Mutating a nanobody against the ribonuclease P protein component

The target is the ribonuclease P protein component from Chloroflexota: MIAVRSSVRRRYRLRSKDRFQQVRRQGRSYKHRLVILVTLPNDLPYSRFGFTASRRIGNAVKRNRARRLMREAVRLRLGDIKPGWDAVFIARKPIVDATFHEVRAACEALLTQADLLQHPDPNAISPRSP

The starting nanobody, numbered sequentially along its chain, is: QVQLQESGGGLVQPGGSLRLSCAASGSGYTIYEVGWYRQDPGKGRELVALITSGGSTGYAGSVKGRFTISRDNAKNTVYLEMSSLKPEDTAVYYCNAAATDRRGDDYEFWGQGTQVTVSS

Backbone model:
């Protein structure tokens, strides 16, 4: 089998502007100094993730960096995140001075608070990579 | 590379049951999700069920309560238990693994598919 660049990551993106706003209005919020997480159940077999940074955090370069760091943090834990949720990560101004390690820790703490982060089950793990 | 080998398809009467298996082998990647998809002729593949590396499961609405996805890590195998099968479940079923390589780049791997036919 030849490796194919995954489209699975695209499926995990929350793209609808209306759904973004619905999640922000109706979802449950969890706060960290660097990031706010808002979650709302969906009826899909998978979760979807959105990342936003308002003009209040800085210029376009800073906003793009903030979104990229949050997206990468979620990507590293994608296999541990429960299906069935729409989750919006909102950058807060202190993120502009944060390292990736700090952003990752913030996102993981928020996912844990929201009960969306699952511990790997040693007996239930799919094939491992060395 | 990751190789996926599906088995367990066949012909079954409505109301019957089948268990599909997807055995994974290979190295160089960390799998974070395995999914079963199905495909009608001339259409795209529909995600039916998935299981994450953490063991969480999700299902399409059309199969909830009838299909169960599970995993046996000792055998590197993911199962799809299908019960109360209906003619509309007839399709080629594909196993898919989403994984990252050591650089963190994202890939997916497909099995070759197994036919499930539900007919009286």
């Amino acid at each position: 089998m030849i490796a194919v660049r995954s489209s699975v990551r695209r499926r995990y993106r929350l793209r609808s502007k209306d759904r973004f706003q619905q999640v922000r209005r109706q979802g449950r919020s969890y706060k960290h100094r660097l990031v706010i997480l808002v979650t709302l159940p969906n009826d899909l077999p998978y979760s979807r993730f959105g990342f936003t940074a308002s003009r209040r955090i800085g210029n376009a370069v800073k906003r793009n960096r903030a979104r990229r760091l949050m997206r990468e943090a979620v990507r590293l834990r994608l296999g541990d995140i429960k299906p069935g949720w729409d989750a919006v990560f909102i950058a807060r101004k202190p993120i502009v001075d944060a390292t990736f390690h700090e952003v990752r820790a913030a996102c993981e703490a928020l996912l844990t608070q929201a009960d969306l982060l699952q511990h790997p089950d040693p007996n239930a793990i799919s094939p491992r990579s060395p | 590379q990751v190789q996926l080998q599906e088995s367990g398809g066949g012909l079954v009467q409505p109301g019957g049951s089948l268990r599909l298996s997807c055995a994974a082998s290979g190295s160089g990647y960390t799998i974070y999700e395995v999914g079963w998809y199905r495909q009608d002729p001339g259409k795209g593949r529909e995600l039916v069920a998935l299981i994450t590396s953490g063991g969480s499961t999700g299902y399409a609405g059309s199969v909830k309560g009838r299909f169960t996805i599970s995993r046996d890590n000792a055998k590197n195998t993911v199962y799809l238990e299908m019960s109360s099968l209906k003619p509309e479940d007839t399709a080629v079923y594909y196993c898919n693994a989403a994984a990252t390589d050591r650089r963190g780049d994202d890939y997916e791997f497909w099995g070759q598919g197994t036919q499930v036919t539900v007919s009286s």

All structures and binding effects here are computed, and would need experiments to confirm them.

What does E33A/S56F/D106F do to the starting nanobody? Computed binding is about unchanged, so the start remains the current lead. A33 gives up a salt bridge to target R11 and a hydrogen bond to Y12, while F56 trades a hydrogen bond to target Q118 for packing against D80 through P83 and Q118. Position 106 leaves target S6 and R9 for Y12, F49 and L78. Gains may offset losses, though the nanobody also docks differently.

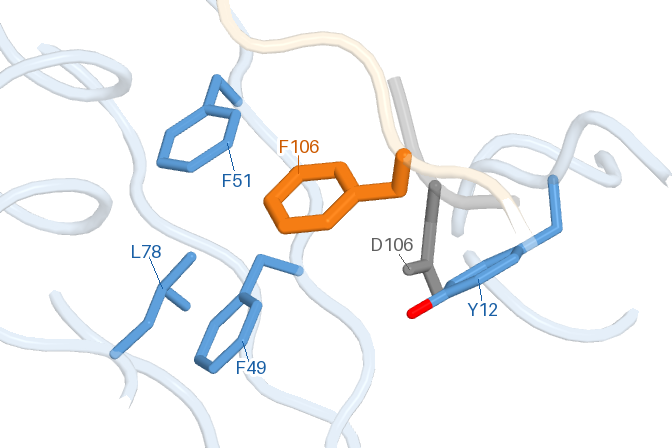
D106F near target Y12, F49 and L78, with the old binder laid onto the new pose, the old side chain gray, the new one orange and the target blue. Dashes in these pictures mark polar contacts in a single prediction; the text follows the consensus of the predictions, so the two can differ.

How does E33G/V34M/T52I fare? Predicted binding is far weaker, and the variant has no reliable placement. Glycine cannot make E33's bonds to target R11 and Y12, and isoleucine lacks the hydroxyl that links T52 to the backbone of target G79. Either loss could matter, as could replacing V34, although it has no steady target contact.

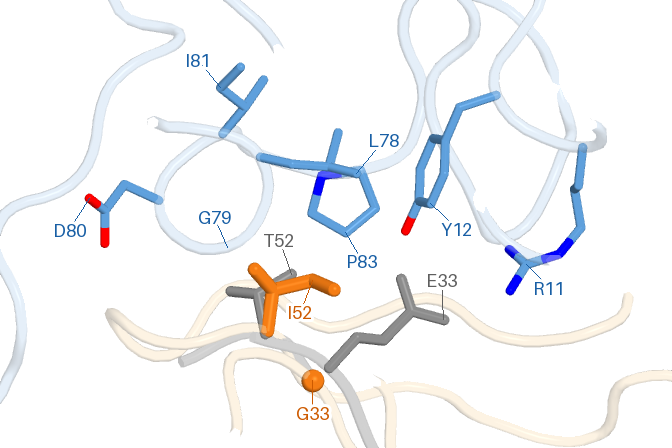
T52I and E33G, overlaid on the earlier pose, near target R11, Y12 and G79.

What follows from Y29H/I31F/G54L? The modelled interface deteriorates. L54 settles against target D80 and Q118, but H29 and F31 make little or no contact. Elsewhere, binder Y32 and Y107 lose their packing with target R9 and V4, respectively, which may outweigh the gain.

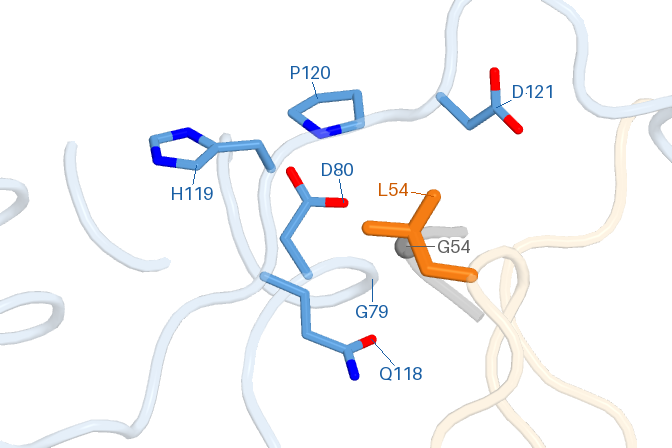
G54L beside target G79, D80 and Q118.

What is the effect of Y107R/E108R? Computed binding goes down sharply, with no dependable pose. In the current lead, Y107 lies along target A3 through R5, and E108 hydrogen-bonds to V4 and S7. This stretch of the target is rich in arginine, so added positive charge is plausibly repelled.

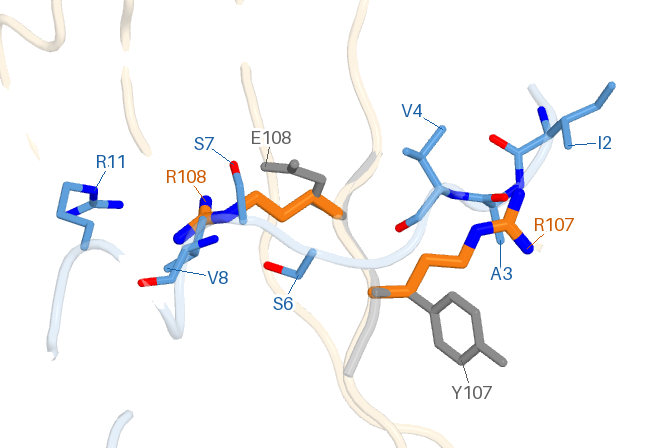
Y107R and E108R, overlaid on the earlier pose, near target A3, V4, S7 and R11.

How does G28T/E33N/S56Y compare? It is predicted to bind better and becomes the current lead. Where S56 only hydrogen-bonds to target Q118, the tyrosine ring spreads over D80 through P83 as well as Q118. N33 keeps the hydrogen bond to target Y12, and in a shifted pose binder E108 takes over the salt bridge to R11. T28 makes no lasting contact. The broader packing probably helps, but no mutation is tested alone.

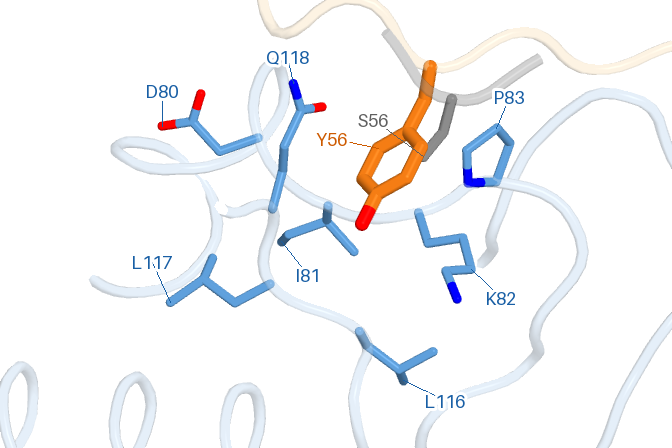
S56Y beside target D80 through P83 and Q118.

What happens with G54A? The modelled interface improves, and the mutation is kept. Position 54 loses a hydrogen bond to target Q118 but retains its backbone bond to G79. Binder S53 now hydrogen-bonds to G79 too, and binder Y32 rests against it. Alanine is less flexible than glycine and may steady CDR2 in a shape that matches the target backbone.

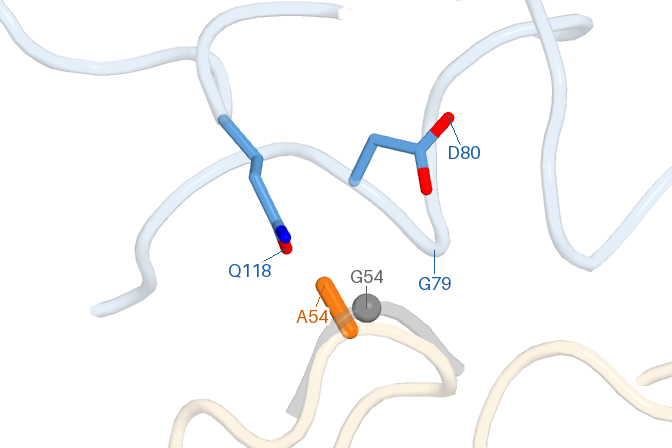
G54A near target G79, D80 and Q118.

Where does D105N/Y107K leave the design? Predicted binding is much the same, and the current lead stays. Neutral N105 loses the salt bridge to target R5, while position 107 exchanges faint contact with target A3 and V8 for a backbone hydrogen bond to R9. As the pose shifts, binder A54 gains packing with target D80 and binder D106 loses its salt bridge to R75. The changes appear to cancel.

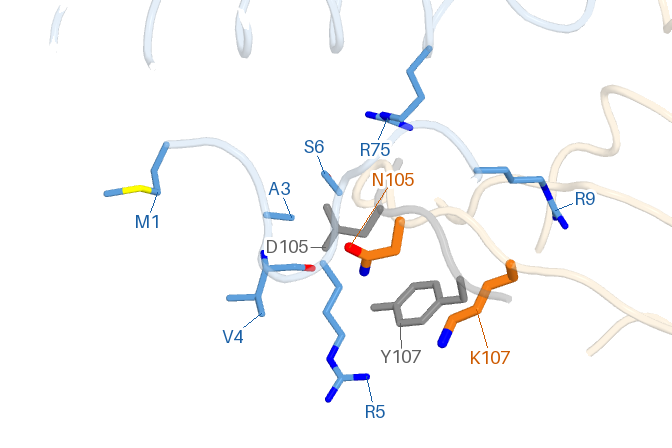
D105N and Y107K near target A3, R5, R9 and R75.

What does A54G/Y107D do? It is computed to be unfavorable. G54 recovers its bond to target Q118, but binder Y32 and S53 lose their hold on G79, and D107 finds no steady partner. This mirrors the G54A step and suggests that the alanine matters, though D107 may share the cost.

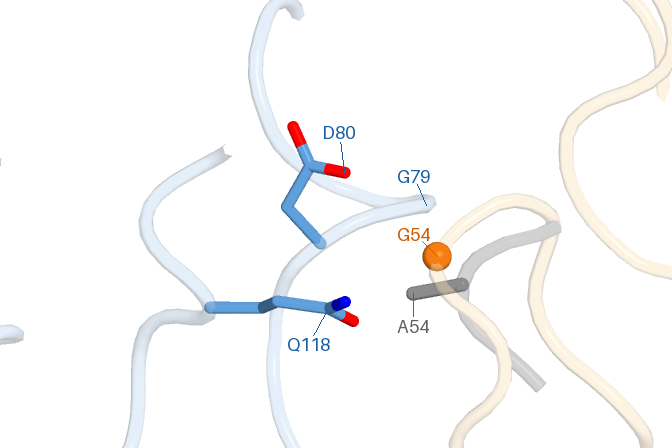
A54G near target G79, D80 and Q118.

How does the design respond to Y32W? Computed binding goes down. The larger ring keeps the packing with target L78 and G79 and adds V8 and Y12, but binder S53 loses its backbone-to-backbone bond with G79. The bulk may nudge CDR2 out of position, costing more than the extra contact returns.

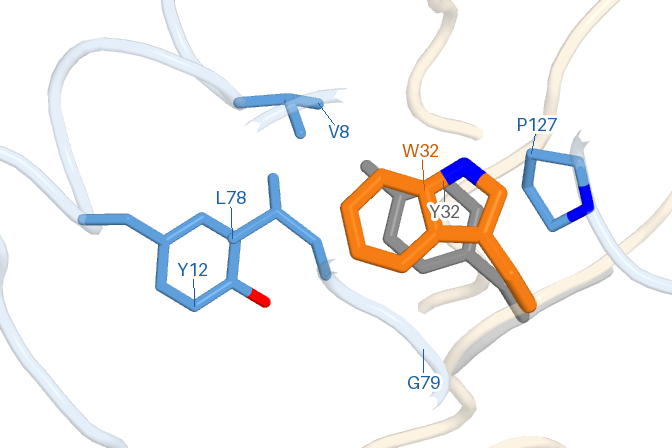
Y32W among target V8, Y12, L78 and G79.

What about G58T? It is predicted to bind far worse, and no trustworthy pose emerges. G58 only grazes target P45 and P83, so its contacts do not explain the drop. A branched side chain may not fit there, or the backbone may need glycine's flexibility.

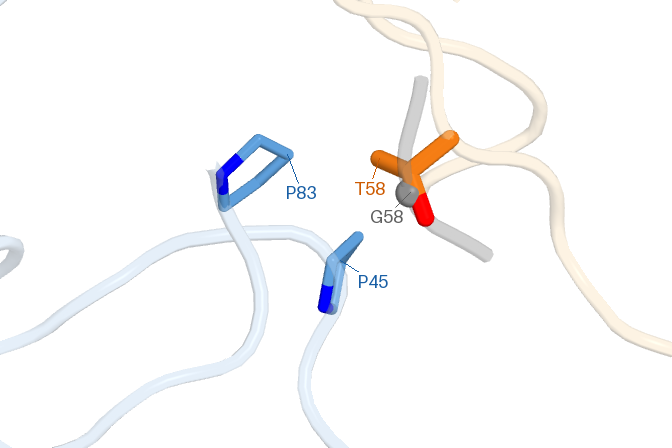
G58T near target P45 and P83.

What comes of G104A? It is computed to be about neutral and is not carried forward. The backbone hydrogen bond from G104 to target R75 fades to a light touch, which suggests that this bond contributes little.

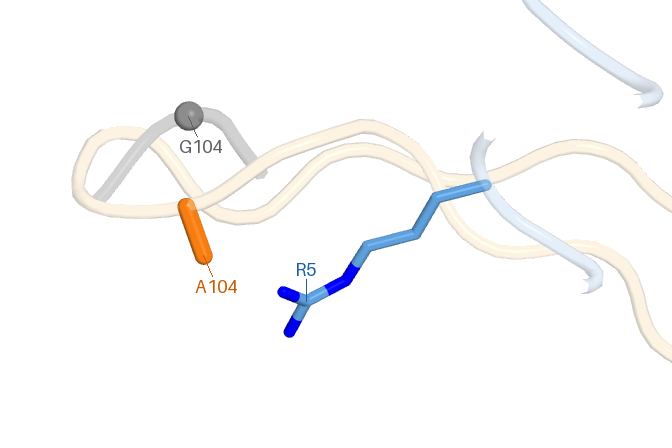
G104A near target R5, with the old binder laid onto the new pose.

How does T52I behave on its own? Predicted binding is weaker. Isoleucine still lies against target G79 and meets D80 instead of P83, but it cannot make threonine's hydrogen bond to the G79 backbone. Binder Y56 also loses its packing with target D80 and I81. The hydroxyl seems to help position the surrounding loop.

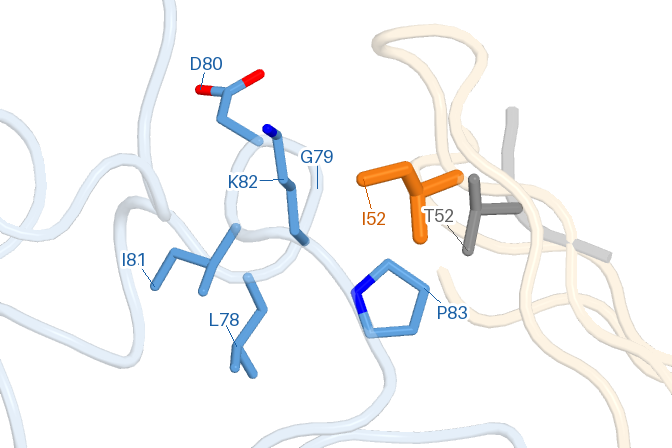
T52I beside target L78 through P83.

What results from L50V/Y107S? The modelled interface deteriorates. The shorter V50 no longer reaches target Y46 and merely brushes P45, while position 107 swaps marginal contact with target A3 and V8 for marginal contact with R5. Reduced hydrophobic surface is a likely cause, but the two mutations cannot be separated.

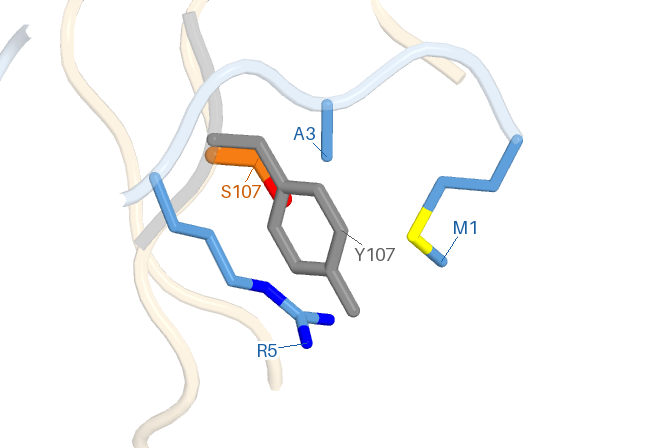
Y107S near target M1, A3 and R5.

How does T28G/A98D turn out? Computed binding goes up, making this the current lead. Position 28 returns to glycine, still without steady contact. A98 simply sits against target V8, whereas D98 forms a salt bridge with R11 and a hydrogen bond with Y12. Binder N96 also gains a bond to R11, although binder L50 loses its packing with Y46. The contacts point to the aspartate, a negative charge facing a basic patch, as the likelier cause.

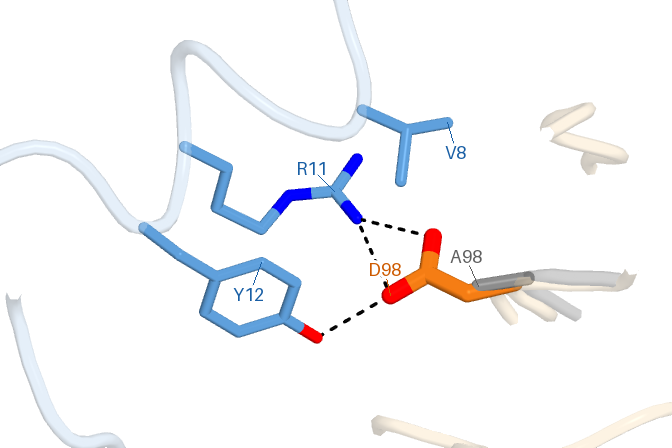
A98D near target V8, R11 and Y12.

What does Y32F/L50I/Y56L bring? It is predicted to bind worse. F32 preserves the packing with target L78 and G79, and I50 is as marginal as L50. L56 keeps target K82 and Q118 but loses D80, I81, P83 and the hydrogen bond to Q118. Removing the ring at 56 is the most visible cost, and new CDR3 contacts with target V4 through S6 apparently do not repay it.

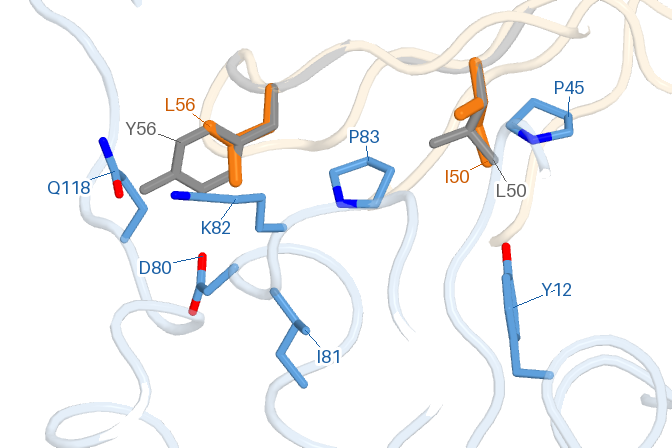
Y56L and L50I near target Y12, P45 and D80 through P83, with the old binder laid onto the new pose.

What is the consequence of S53A? It is computed to be favorable and joins the current lead. Alanine keeps the backbone bond to target G79 and replaces serine's side-chain hydrogen bond with packing. Binder N33 gains a bond to the backbone of target L78, while binder Y56 stops packing against Q118. A methyl group may fit snugly here without the cost of stripping water from a hydroxyl.

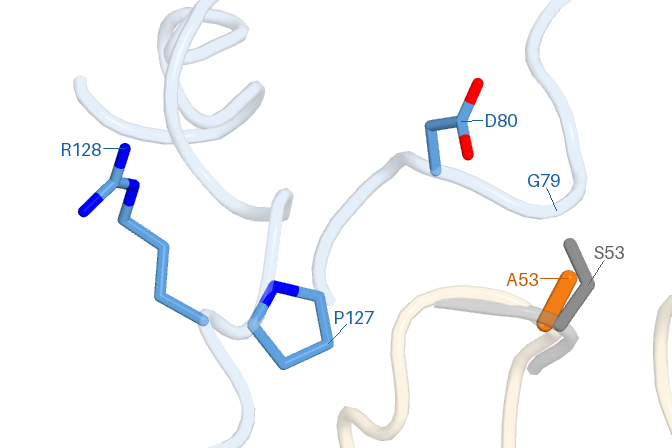
S53A near target G79 and D80.

How does L50E/Y107F perform? Predicted binding is much weaker, and the complex cannot be placed with confidence. L50 lightly touches target R11, Y12, P45 and Y46, so glutamate may be partly buried among rings, despite the nearby arginine. F107 retains a ring like the one Y107 sets against target A3 and looks the milder mutation, though neither is isolated.

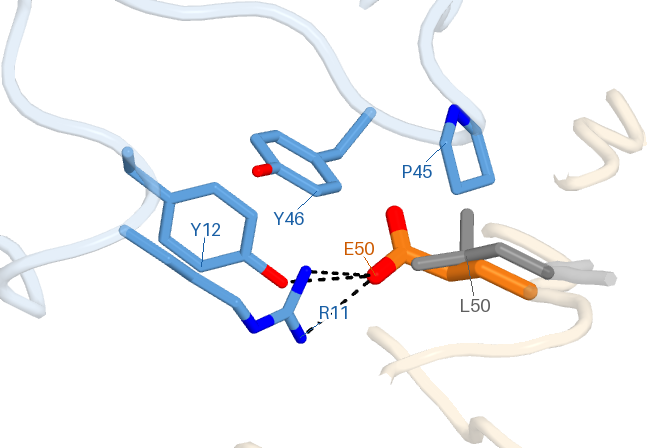
L50E near target R11, Y12, P45 and Y46.

What does D98E change? Computed binding goes down. Glutamate keeps the salt bridges to target R9 and R11 and the hydrogen bond to Y12, but the pose shifts. Binder N33 and N96 lose their hydrogen bonds to target L78 and R11, respectively, and fresh contacts from binder L50, Y56 and D106 do not make up the difference. With the charge unchanged, the extra length probably displaces its neighbours.

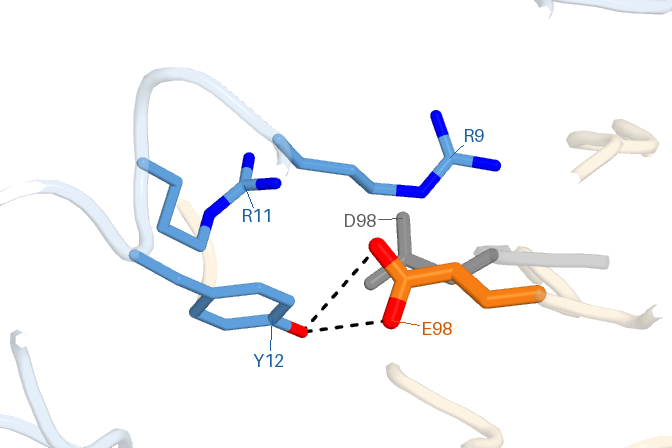
D98E near target R9, R11 and Y12.

The best design overall carries E33N/S53A/G54A/S56Y/A98D and is predicted to bind far better than the start, with a confidently modelled interface. Its sequence is: QVQLQESGGGLVQPGGSLRLSCAASGSGYTIYNVGWYRQDPGKGRELVALITAAGYTGYAGSVKGRFTISRDNAKNTVYLEMSSLKPEDTAVYYCNADATDRRGDDYEFWGQGTQVTVSS

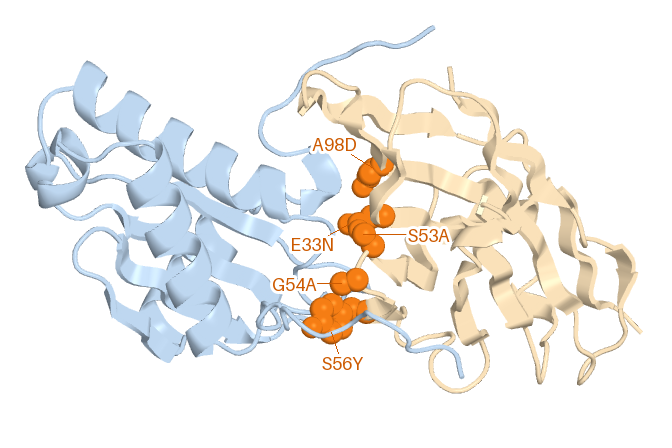
The whole final complex, with the target pale blue, the binder pale orange and the side chains that differ from the start as orange spheres.

The predictions favor a close fit to the target loop from L78 to P83. On the binder, that means threonine at 52 to hydrogen-bond to the backbone of target G79, small alanines at 53 and 54 that pair with it through their own backbones, and tyrosines at 32 and 56 to cover either end. Binder N33 links this loop to target Y12, and framework L47 rests on target P45 and Y46.

They also favor acidic side chains facing the target's arginines: a short aspartate at binder 98 and glutamate at 108 for R9 and R11. Binder D105 and D106 pair with target R5 and R75, though those bridges appear more replaceable. The predictions argue against tryptophan at binder 32, isoleucine at 52, threonine in place of G58 and glutamate at 98. Less certainly, because the evidence comes from combined mutations, they discourage a charge at 50, loss of the ring at 56 and paired arginines at 107 and 108.